# Side-chain choices in a minibinder for a DUF86 protein

The target is a bacterial DUF86 domain-containing protein. The site is a mostly helical surface with adjoining loops, where hydrophobic residues sit among charged ones.

Target sequence: MRREPQAYLWDVREASDTIFDFTRGLHLGDYMEDLKLRSAVERQFEIIGEALNQLSKVDPEIAARIPDLPQIVSFRNLLIHGYAAVDHPTVWRALQTKLPALRHCVGELLEAYETPGQAT

Starting design, a 90-residue helical minibinder: MTMKELFNKFKDSEDARALLKFILFLLFSYDDPNEIVEAMVEKYGDKLIELRDKLLDVIDNIIEYFEGSPEVVEKLKEVKEAAEEWFREN

Here is the predicted structure of the unmutated complex.
Amino acid sequence: MRREPQAYLWDVREASDTIFDFTRGLHLGDYMEDLKLRSAVERQFEIIGEALNQLSKVDPEIAARIPDLPQIVSFRNLLIHGYAAVDHPTVWRALQTKLPALRHCVGELLEAYETPGQAT
Amino acid sequence: MTMKELFNKFKDSEDARALLKFILFLLFSYDDPNEIVEAMVEKYGDKLIELRDKLLDVIDNIIEYFEGSPEVVEKLKEVKEAAEEWFREN
């Protein structure tokens, strides 16, 4: 079933905010010592990458405005195929240095849509 | 080309597959090609010199994988140029 572009953008924003909630107040050392946290963050990045991959298929014009989309999709492919152990420090760097810009961009794009719950 | 096909091109070299994996992680995590090379130098040290030909071959194949993404291809070409400069100096 084909979803509207805003639904994929919603998935990206939700997953991004979940990562921020999981990592609030933590440092790399905390991340490196917590297998459950690493697995949860990786799962959220997989959701982000899949949503962006689908967005690129249904609305390439909107997808072109997403920073680093090809790298994020490649990153997701690396996570799901298990070609080698995850490089955990680079995942931590990505959530610290790249995820905020992605979340901001997606939020701006969503503001351009009428959300399903707002009837005014 | 798929990610599976990309890794299979290097199935006979654990060093090449490790470089491939690491560069794909760095490509998202870093904007600056020079920082990517610095991260590789930090991880491998002098061993990177021994891996020169494998590294350059790996980068070329990642470029092929991203053929549809001109900005990523340009970034990877800059990474390759920065790595080649590092090799000339070391």

Every structure and binding effect here is computed, not measured. Each variant is made from the best design so far, called the parent, and compared with it.

## 1. Asp31 to Leu

Binder Asp31, in the loop after helix 2, forms a salt bridge with target Lys98 but lies near the like-charged target Asp68. The Leu variant is predicted to bind much less strongly.

No reliable complex emerges. Losing the bridge and putting a greasy group among charges likely outweighs any relief from repulsion.

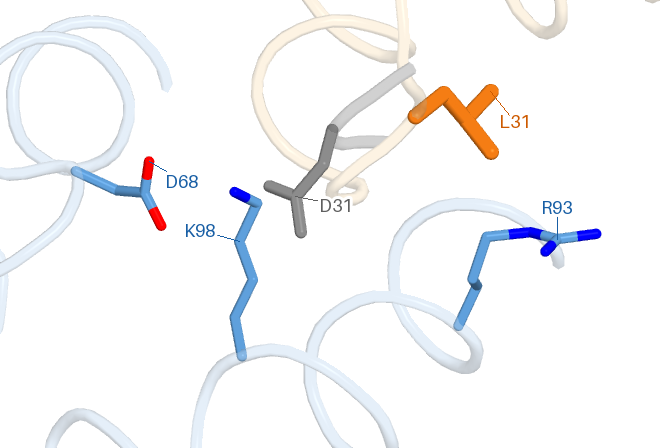
Asp31 to Leu, with the old side chain gray, the new one orange, and target Asp68, Arg93 and Lys98 blue. Only one of the repeated predictions is pictured each time, with dashes for its possible hydrogen bonds; the description keeps to bonds found in a majority of the models.

## 2. Tyr65 to Arg

Tyr65, on binder helix 4, only grazes target Ser74 and Asn77. With Arg here, predicted affinity falls far below the parent's.

The binder has no convincing placement. Such light contacts don't explain the loss, though the ring may support the binder's own fold.

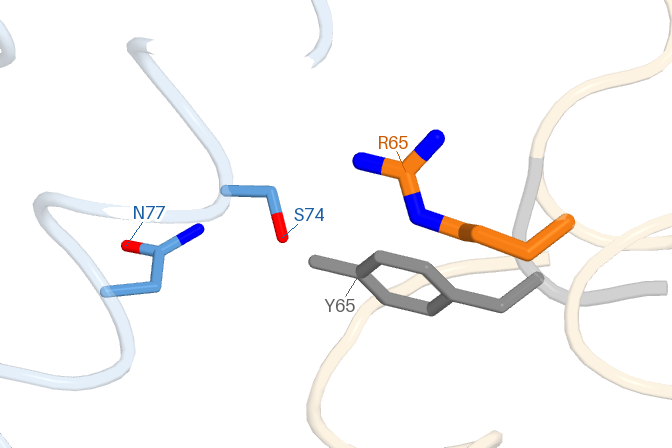
Tyr65 to Arg, beside target Ser74 and Asn77.

## 3. Phe7 to Met

Phe7, on binder helix 1, rests against target Leu78 and Tyr83. Were the binder to take on Met, the expected result would be little change in binding, so the parent stays.

Met keeps only the Tyr83 contact, while binder Lys21 trades its hydrogen bond to the target Ala85 backbone for contact with Tyr83. A flexible hydrophobic side chain seems adequate here.

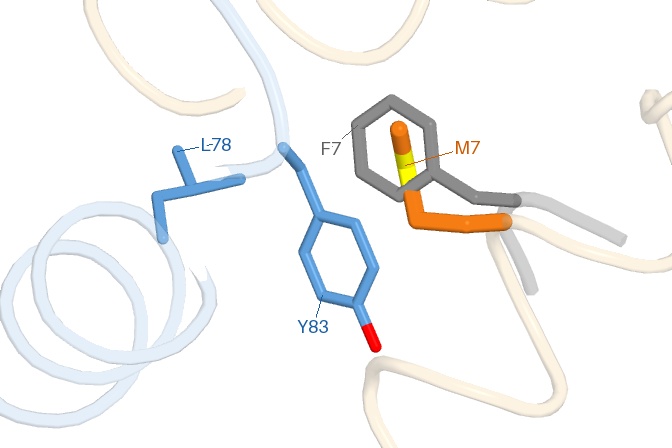
Phe7 to Met, with target Leu78 and Tyr83.

## 4. Phe25 to Gln

Phe25, on binder helix 2, contacts target Phe75, Leu78, Val86, Asp87 and Thr90. In silico, the Gln variant's affinity improves, and it becomes the parent.

Gln keeps all but Thr90 and hydrogen-bonds to the Asp87 backbone. A slim amide plausibly suits this boundary between hydrophobic helix and loop backbone.

Other binder residues shift too. Lys21 exchanges its bond to target Ala85 for contact with target Leu78, Tyr65 hydrogen-bonds to target Asn77, and Leu24 and Leu27 draw back from the target.

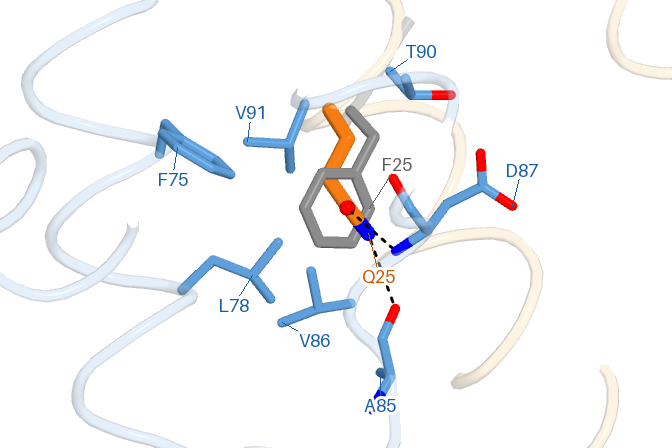
Phe25 to Gln, among target Phe75, Leu78, Val86, Asp87 and Thr90.

## 5. Phe28 to Glu and Glu35 to Val

Phe28, on binder helix 2, nestles among target Phe45, Gln71, Ile72, Phe75, Ala94 and Lys98. Glu35, on binder helix 3, makes a salt bridge with target Arg93. Against the parent, the double variant's modelled binding is judged far worse.

No dependable bound structure results. Burying a carboxylate in a largely hydrophobic pocket and deleting a salt bridge could both hurt, and their shares can't be separated.

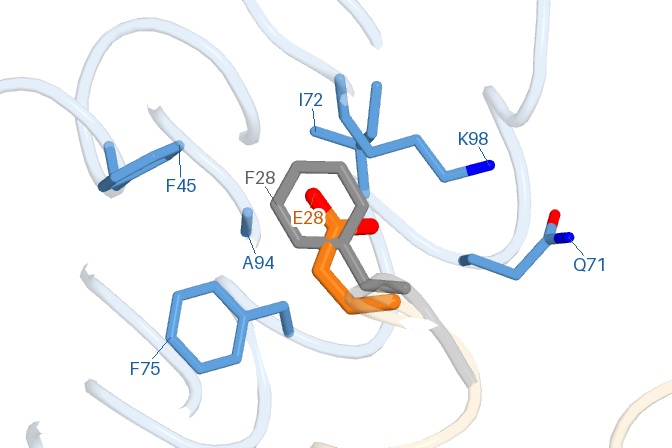
Phe28 to Glu, surrounded by target Phe45, Ile72, Phe75 and Ala94.

## 6. Gln25 to His

Binder Gln25 touches target Phe75, Leu78 and Val86 and bonds to the target Asp87 backbone. The His variant is predicted to bind less strongly.

His keeps that bond and reaches target Thr90, but loses Leu78, which binder Leu24 picks up. The hydrogen bond alone is apparently not enough, and the rigid ring may fit less well than a flexible amide.

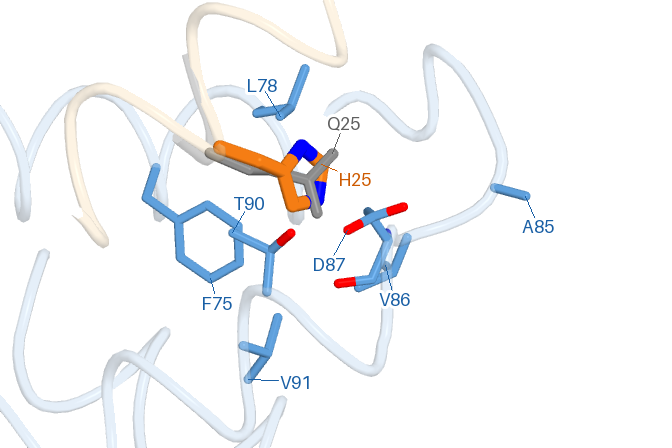
Gln25 to His, with target Phe75, Leu78, Asp87 and Thr90.

## 7. Met3 to His and Phe66 to Ile

Met3, on binder helix 1, lies along target Ser74, Asn77 and His81. Phe66, on binder helix 4, covers target Pro70 and Ser74. Following both mutations, computed affinity decreases sharply.

His3 loses Ser74, while Ile66 loses Pro70 and only brushes Ser74. Thinner packing over this target helix is the likely cause, though neither mutation is isolated.

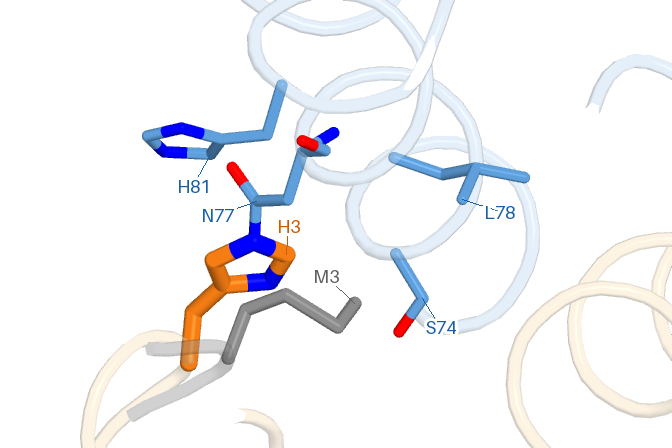
Met3 to His, near target Ser74, Asn77, Leu78 and His81.

## 8. Ser29 to Leu

Ser29 ends binder helix 2 and hydrogen-bonds to the backbone of target Thr90 and Ala94, while its own backbone bonds to target Arg93. Were it Leu, a large loss of binding would be expected.

Leu leans on Thr90 and Arg93 without those bonds, and binder Glu35 loses its salt bridge. There is probably too little room for it.

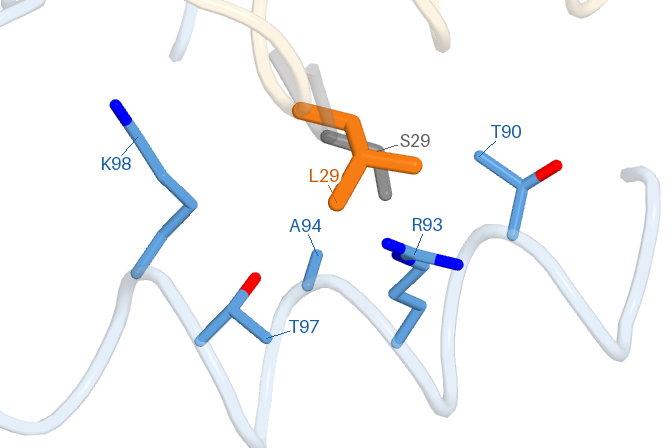
Ser29 to Leu, facing target Thr90, Arg93 and Ala94.

## 9. Phe28 to Trp and Ser29 to Ala

Binder Phe28 fills the pocket by target Phe45 and Phe75, and binder Ser29 bonds to target Thr90, Arg93 and Ala94. In silico, this variant's affinity is on par with the parent's, and the parent is kept.

Trp retains the pocket contacts and adds target Asp68. Ala gives up the hydroxyl's bonds but keeps the backbone bond to Arg93, and binder Leu26 reaches Thr90. The mutations could each be neutral, or they could cancel.

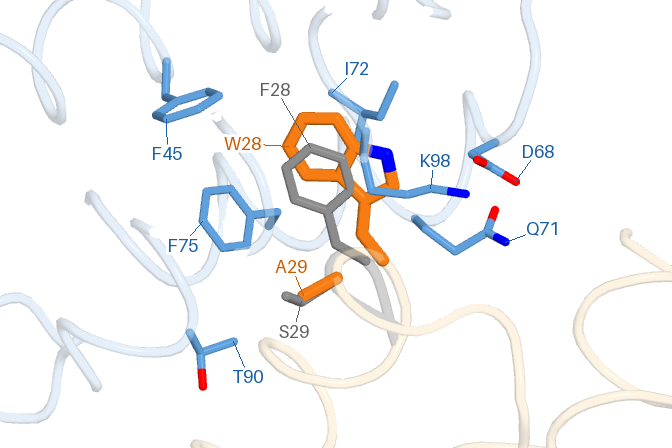
Phe28 to Trp and Ser29 to Ala, with target Phe45, Asp68, Phe75 and Thr90.

## 10. Gln25 to Arg and Glu35 to Trp

Binder Gln25 bonds to the target Asp87 backbone, and binder Glu35 pairs with target Arg93. This variant's predicted binding is judged much worse than the parent's.

The complex is too uncertain to read contacts from. Arg may be too long and charged for a partly hydrophobic slot, and Trp cannot form the salt bridge, so either could contribute.

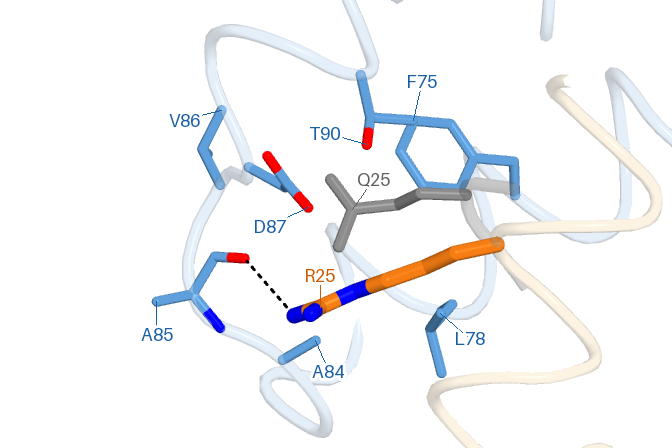
Gln25 to Arg, among target Phe75, Leu78, Val86 and Asp87.

## 11. Glu35 to Trp

Here only binder Glu35, the partner of target Arg93, changes. The Trp variant is predicted to bind less strongly.

Trp hardly meets Arg93, which points to the missing charge pair. The drop is smaller than in variant 10, suggesting that Arg25 does additional harm there.

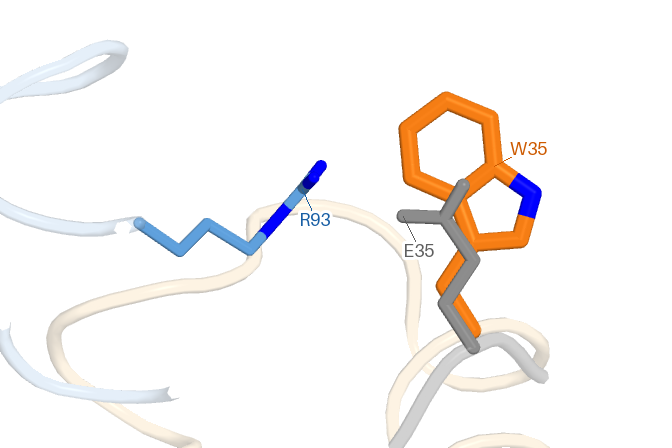
Glu35 to Trp, opposite target Arg93.

## 12. Glu35 to His and Lys43 to His

On binder helix 3, Glu35 and Lys43 form salt bridges with target Arg93 and Asp87, respectively. With His at both, modelled affinity decreases.

His35 makes no lasting target contact, and His43 only skims Asp87. Mostly neutral histidine likely replaces neither charge, but the separate cost at position 43 is unknown.

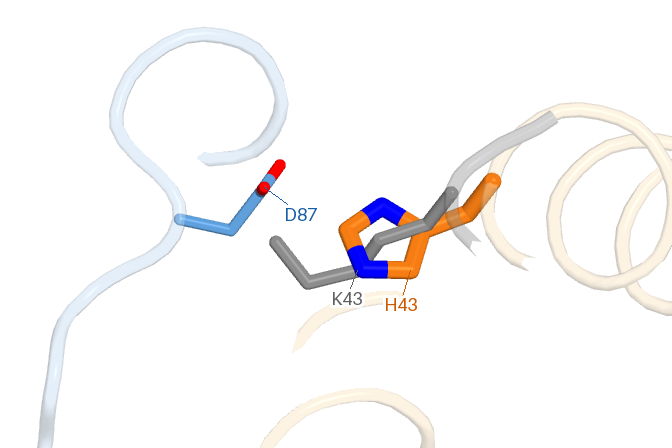
Lys43 to His, opposite target Asp87.

## 13. Glu35 to Arg

This mutation reverses the charge of binder Glu35, which faces target Arg93. Were the binder to adopt it, the predicted result would be weaker binding.

Two positive groups now sit together. A new bond from binder Lys21 to the target Tyr83 backbone and contact between binder Leu24 and target Leu78 apparently fail to compensate. Every replacement at position 35 is consistent with a preference for an acid.

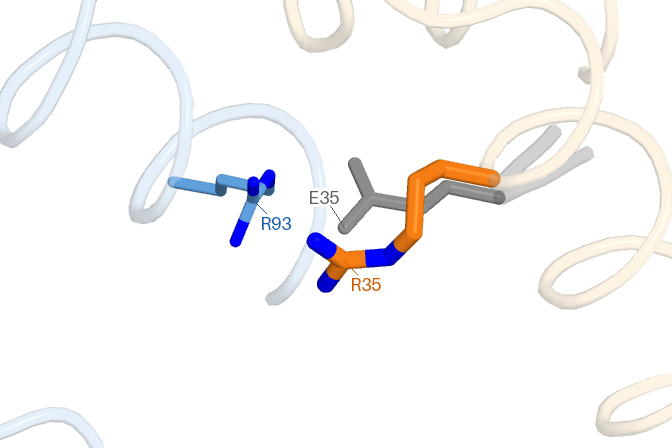
Glu35 to Arg, beside target Arg93.

## 14. Leu27 to Tyr

Leu27, on binder helix 2, makes only glancing contact with target Gln71. In silico, the Tyr variant's affinity declines steeply.

Tyr settles against Gln71, but binder Lys21, Phe28 and Ser69 lose contact with target Leu78, Lys98 and Pro70, respectively. The larger ring may wedge the surfaces apart.

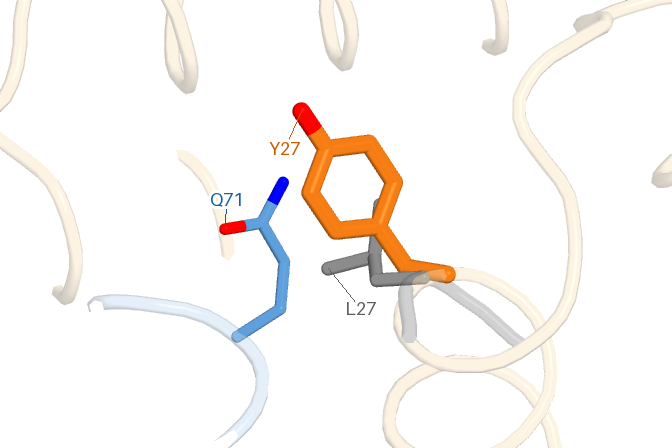
Leu27 to Tyr, next to target Gln71.

## 15. Ser29 to Glu

Binder Ser29 bonds to the target backbone at Thr90 and Ala94, close to the positive target Arg93. The Glu variant's computed binding is judged far worse.

Glu29 does form a salt bridge with Arg93, but binder Tyr30 and Glu35 both lose their hold on that residue, and the serine's hydrogen bonds vanish. The new side chain seems to crowd the spot and steal an existing partner.

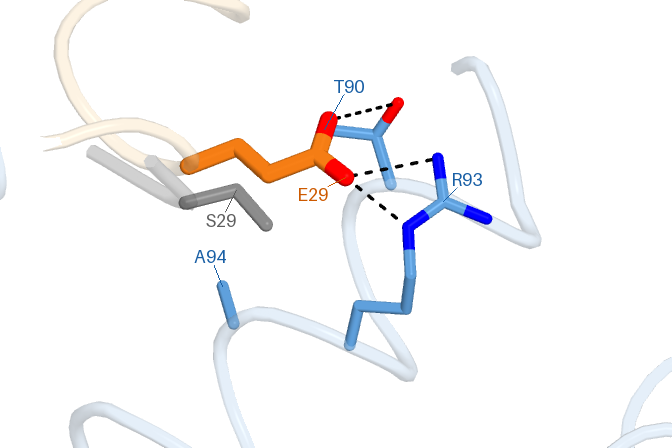
Ser29 to Glu, with target Thr90, Arg93 and Ala94.

## 16. Met3 to Gln and Leu24 to Phe

Binder Met3 contacts target Ser74, Asn77 and His81, while Leu24, on binder helix 2, just reaches target Ser74 and Leu78. This variant is expected to bind about as strongly as the parent, which stays.

Gln3 bonds to the backbone of Ser74 and Leu78, Phe24 rests on Ser74, and binder Tyr65 loses its bond to Asn77. Gains and losses may balance.

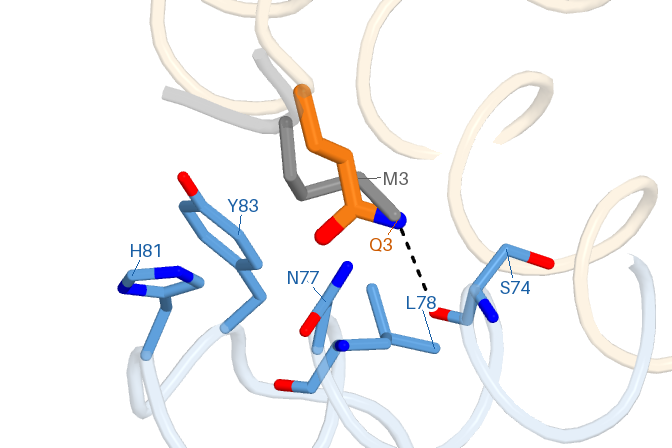
Met3 to Gln, near target Ser74, Asn77 and Leu78.

## 17. Ser29 to Ala

This mutation removes the hydroxyl through which binder Ser29 bonds to target Thr90 and Ala94. Predicted affinity increases, and the variant becomes the parent.

Ala fits against target Thr90, Arg93 and Ala94 and keeps its backbone bond to Arg93. A methyl likely fills this tight space without the cost of stripping water from a hydroxyl. By comparison, Trp28 probably cancels this benefit in variant 9.

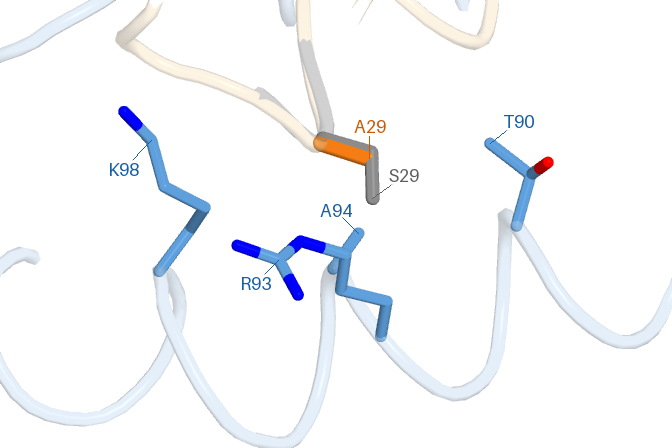
Ser29 to Ala, facing target Thr90, Arg93, Ala94 and Lys98.

## 18. Lys4 to Asp and Phe28 to Tyr

Lys4, on binder helix 1, scarcely contacts target His81, and binder Phe28 sits among target Phe45, Ile72, Phe75, Ala94 and Lys98. Were the binder to take on both mutations, binding would be expected to weaken.

Asp4 hydrogen-bonds to His81. Tyr28 gains target Asp68 and Gln71 but loses Phe75. Its hydroxyl may suit the pocket poorly, although Asp4 could also be responsible.

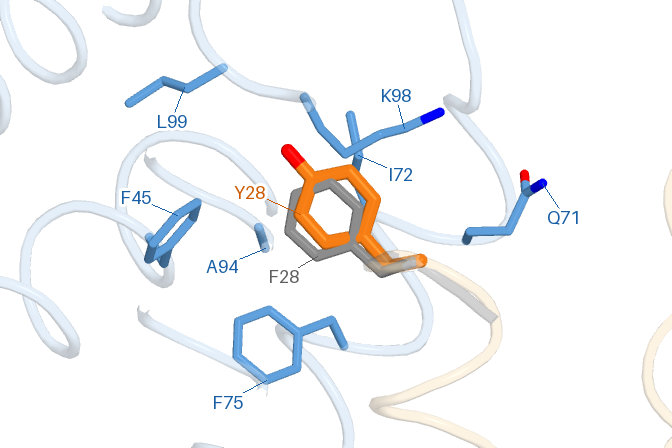
Phe28 to Tyr, among target Phe45, Gln71, Ile72 and Phe75.

## 19. Lys21 to Ser and Leu76 to Val

Lys21, on binder helix 2, lies against target Leu78, Tyr83 and Ala85. Leu76, on binder helix 5, has no consistent target contact. In silico, affinity improves over the parent, and both mutations are kept.

Ser21 hydrogen-bonds to the Ala85 backbone, while Val76 remains off the interface. A short polar residue may suit the target loop, but an effect of Val76 through the binder's fold can't be excluded.

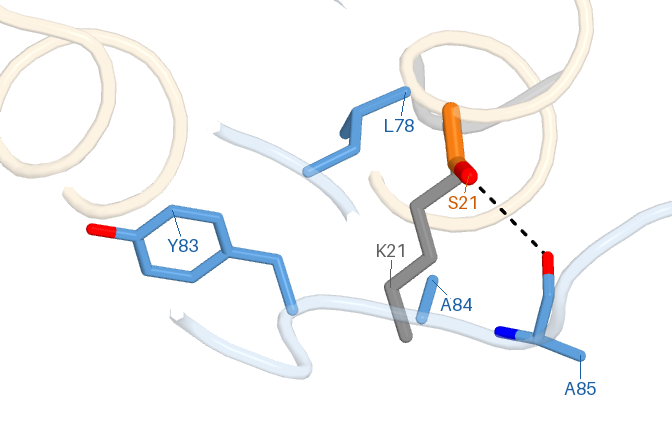
Lys21 to Ser, with target Leu78, Tyr83, Ala84 and Ala85.

## The best design and what the target wants

Variant 19 ranks best, carrying Lys21 to Ser, Phe25 to Gln, Ser29 to Ala and Leu76 to Val. Its predicted binding is far better than the starting design's, and its interface is modelled with confidence.

Final sequence: MTMKELFNKFKDSEDARALLSFILQLLFAYDDPNEIVEAMVEKYGDKLIELRDKLLDVIDNIIEYFEGSPEVVEKVKEVKEAAEEWFREN

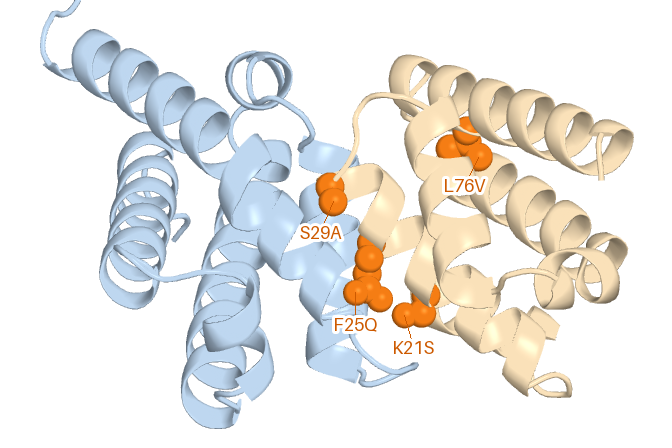
The final complex, with the target pale blue, the binder pale orange, and side chains that differ from the start as orange spheres.

The predictions favor an interface built around binder helix 2. That means Phe at 28 for the pocket by target Phe45 and Phe75, a small Ala at 29, and a neutral, flexible Gln at 25 that both packs and bonds to the target loop backbone. Ser at 21 bonds to the same loop, though it is supported only together with binder Val76.

Around that core, they favor complementary charges: binder Asp31 for target Lys98, binder Glu35 for target Arg93 and, less certainly, binder Lys43 for target Asp87. Binder Met3, Phe7 and Phe66 supply flanking packing, with Met tolerated at 7.

The changes to avoid in the binder are Leu or Glu at 29, Tyr at 27, His and probably Arg at 25, Arg at 65, and loss of the acid at 31 or 35. Polar groups at 28 also look unfavorable, though they appear only in double variants. An added contact is no guarantee of better predicted binding, especially when it displaces contacts already in place.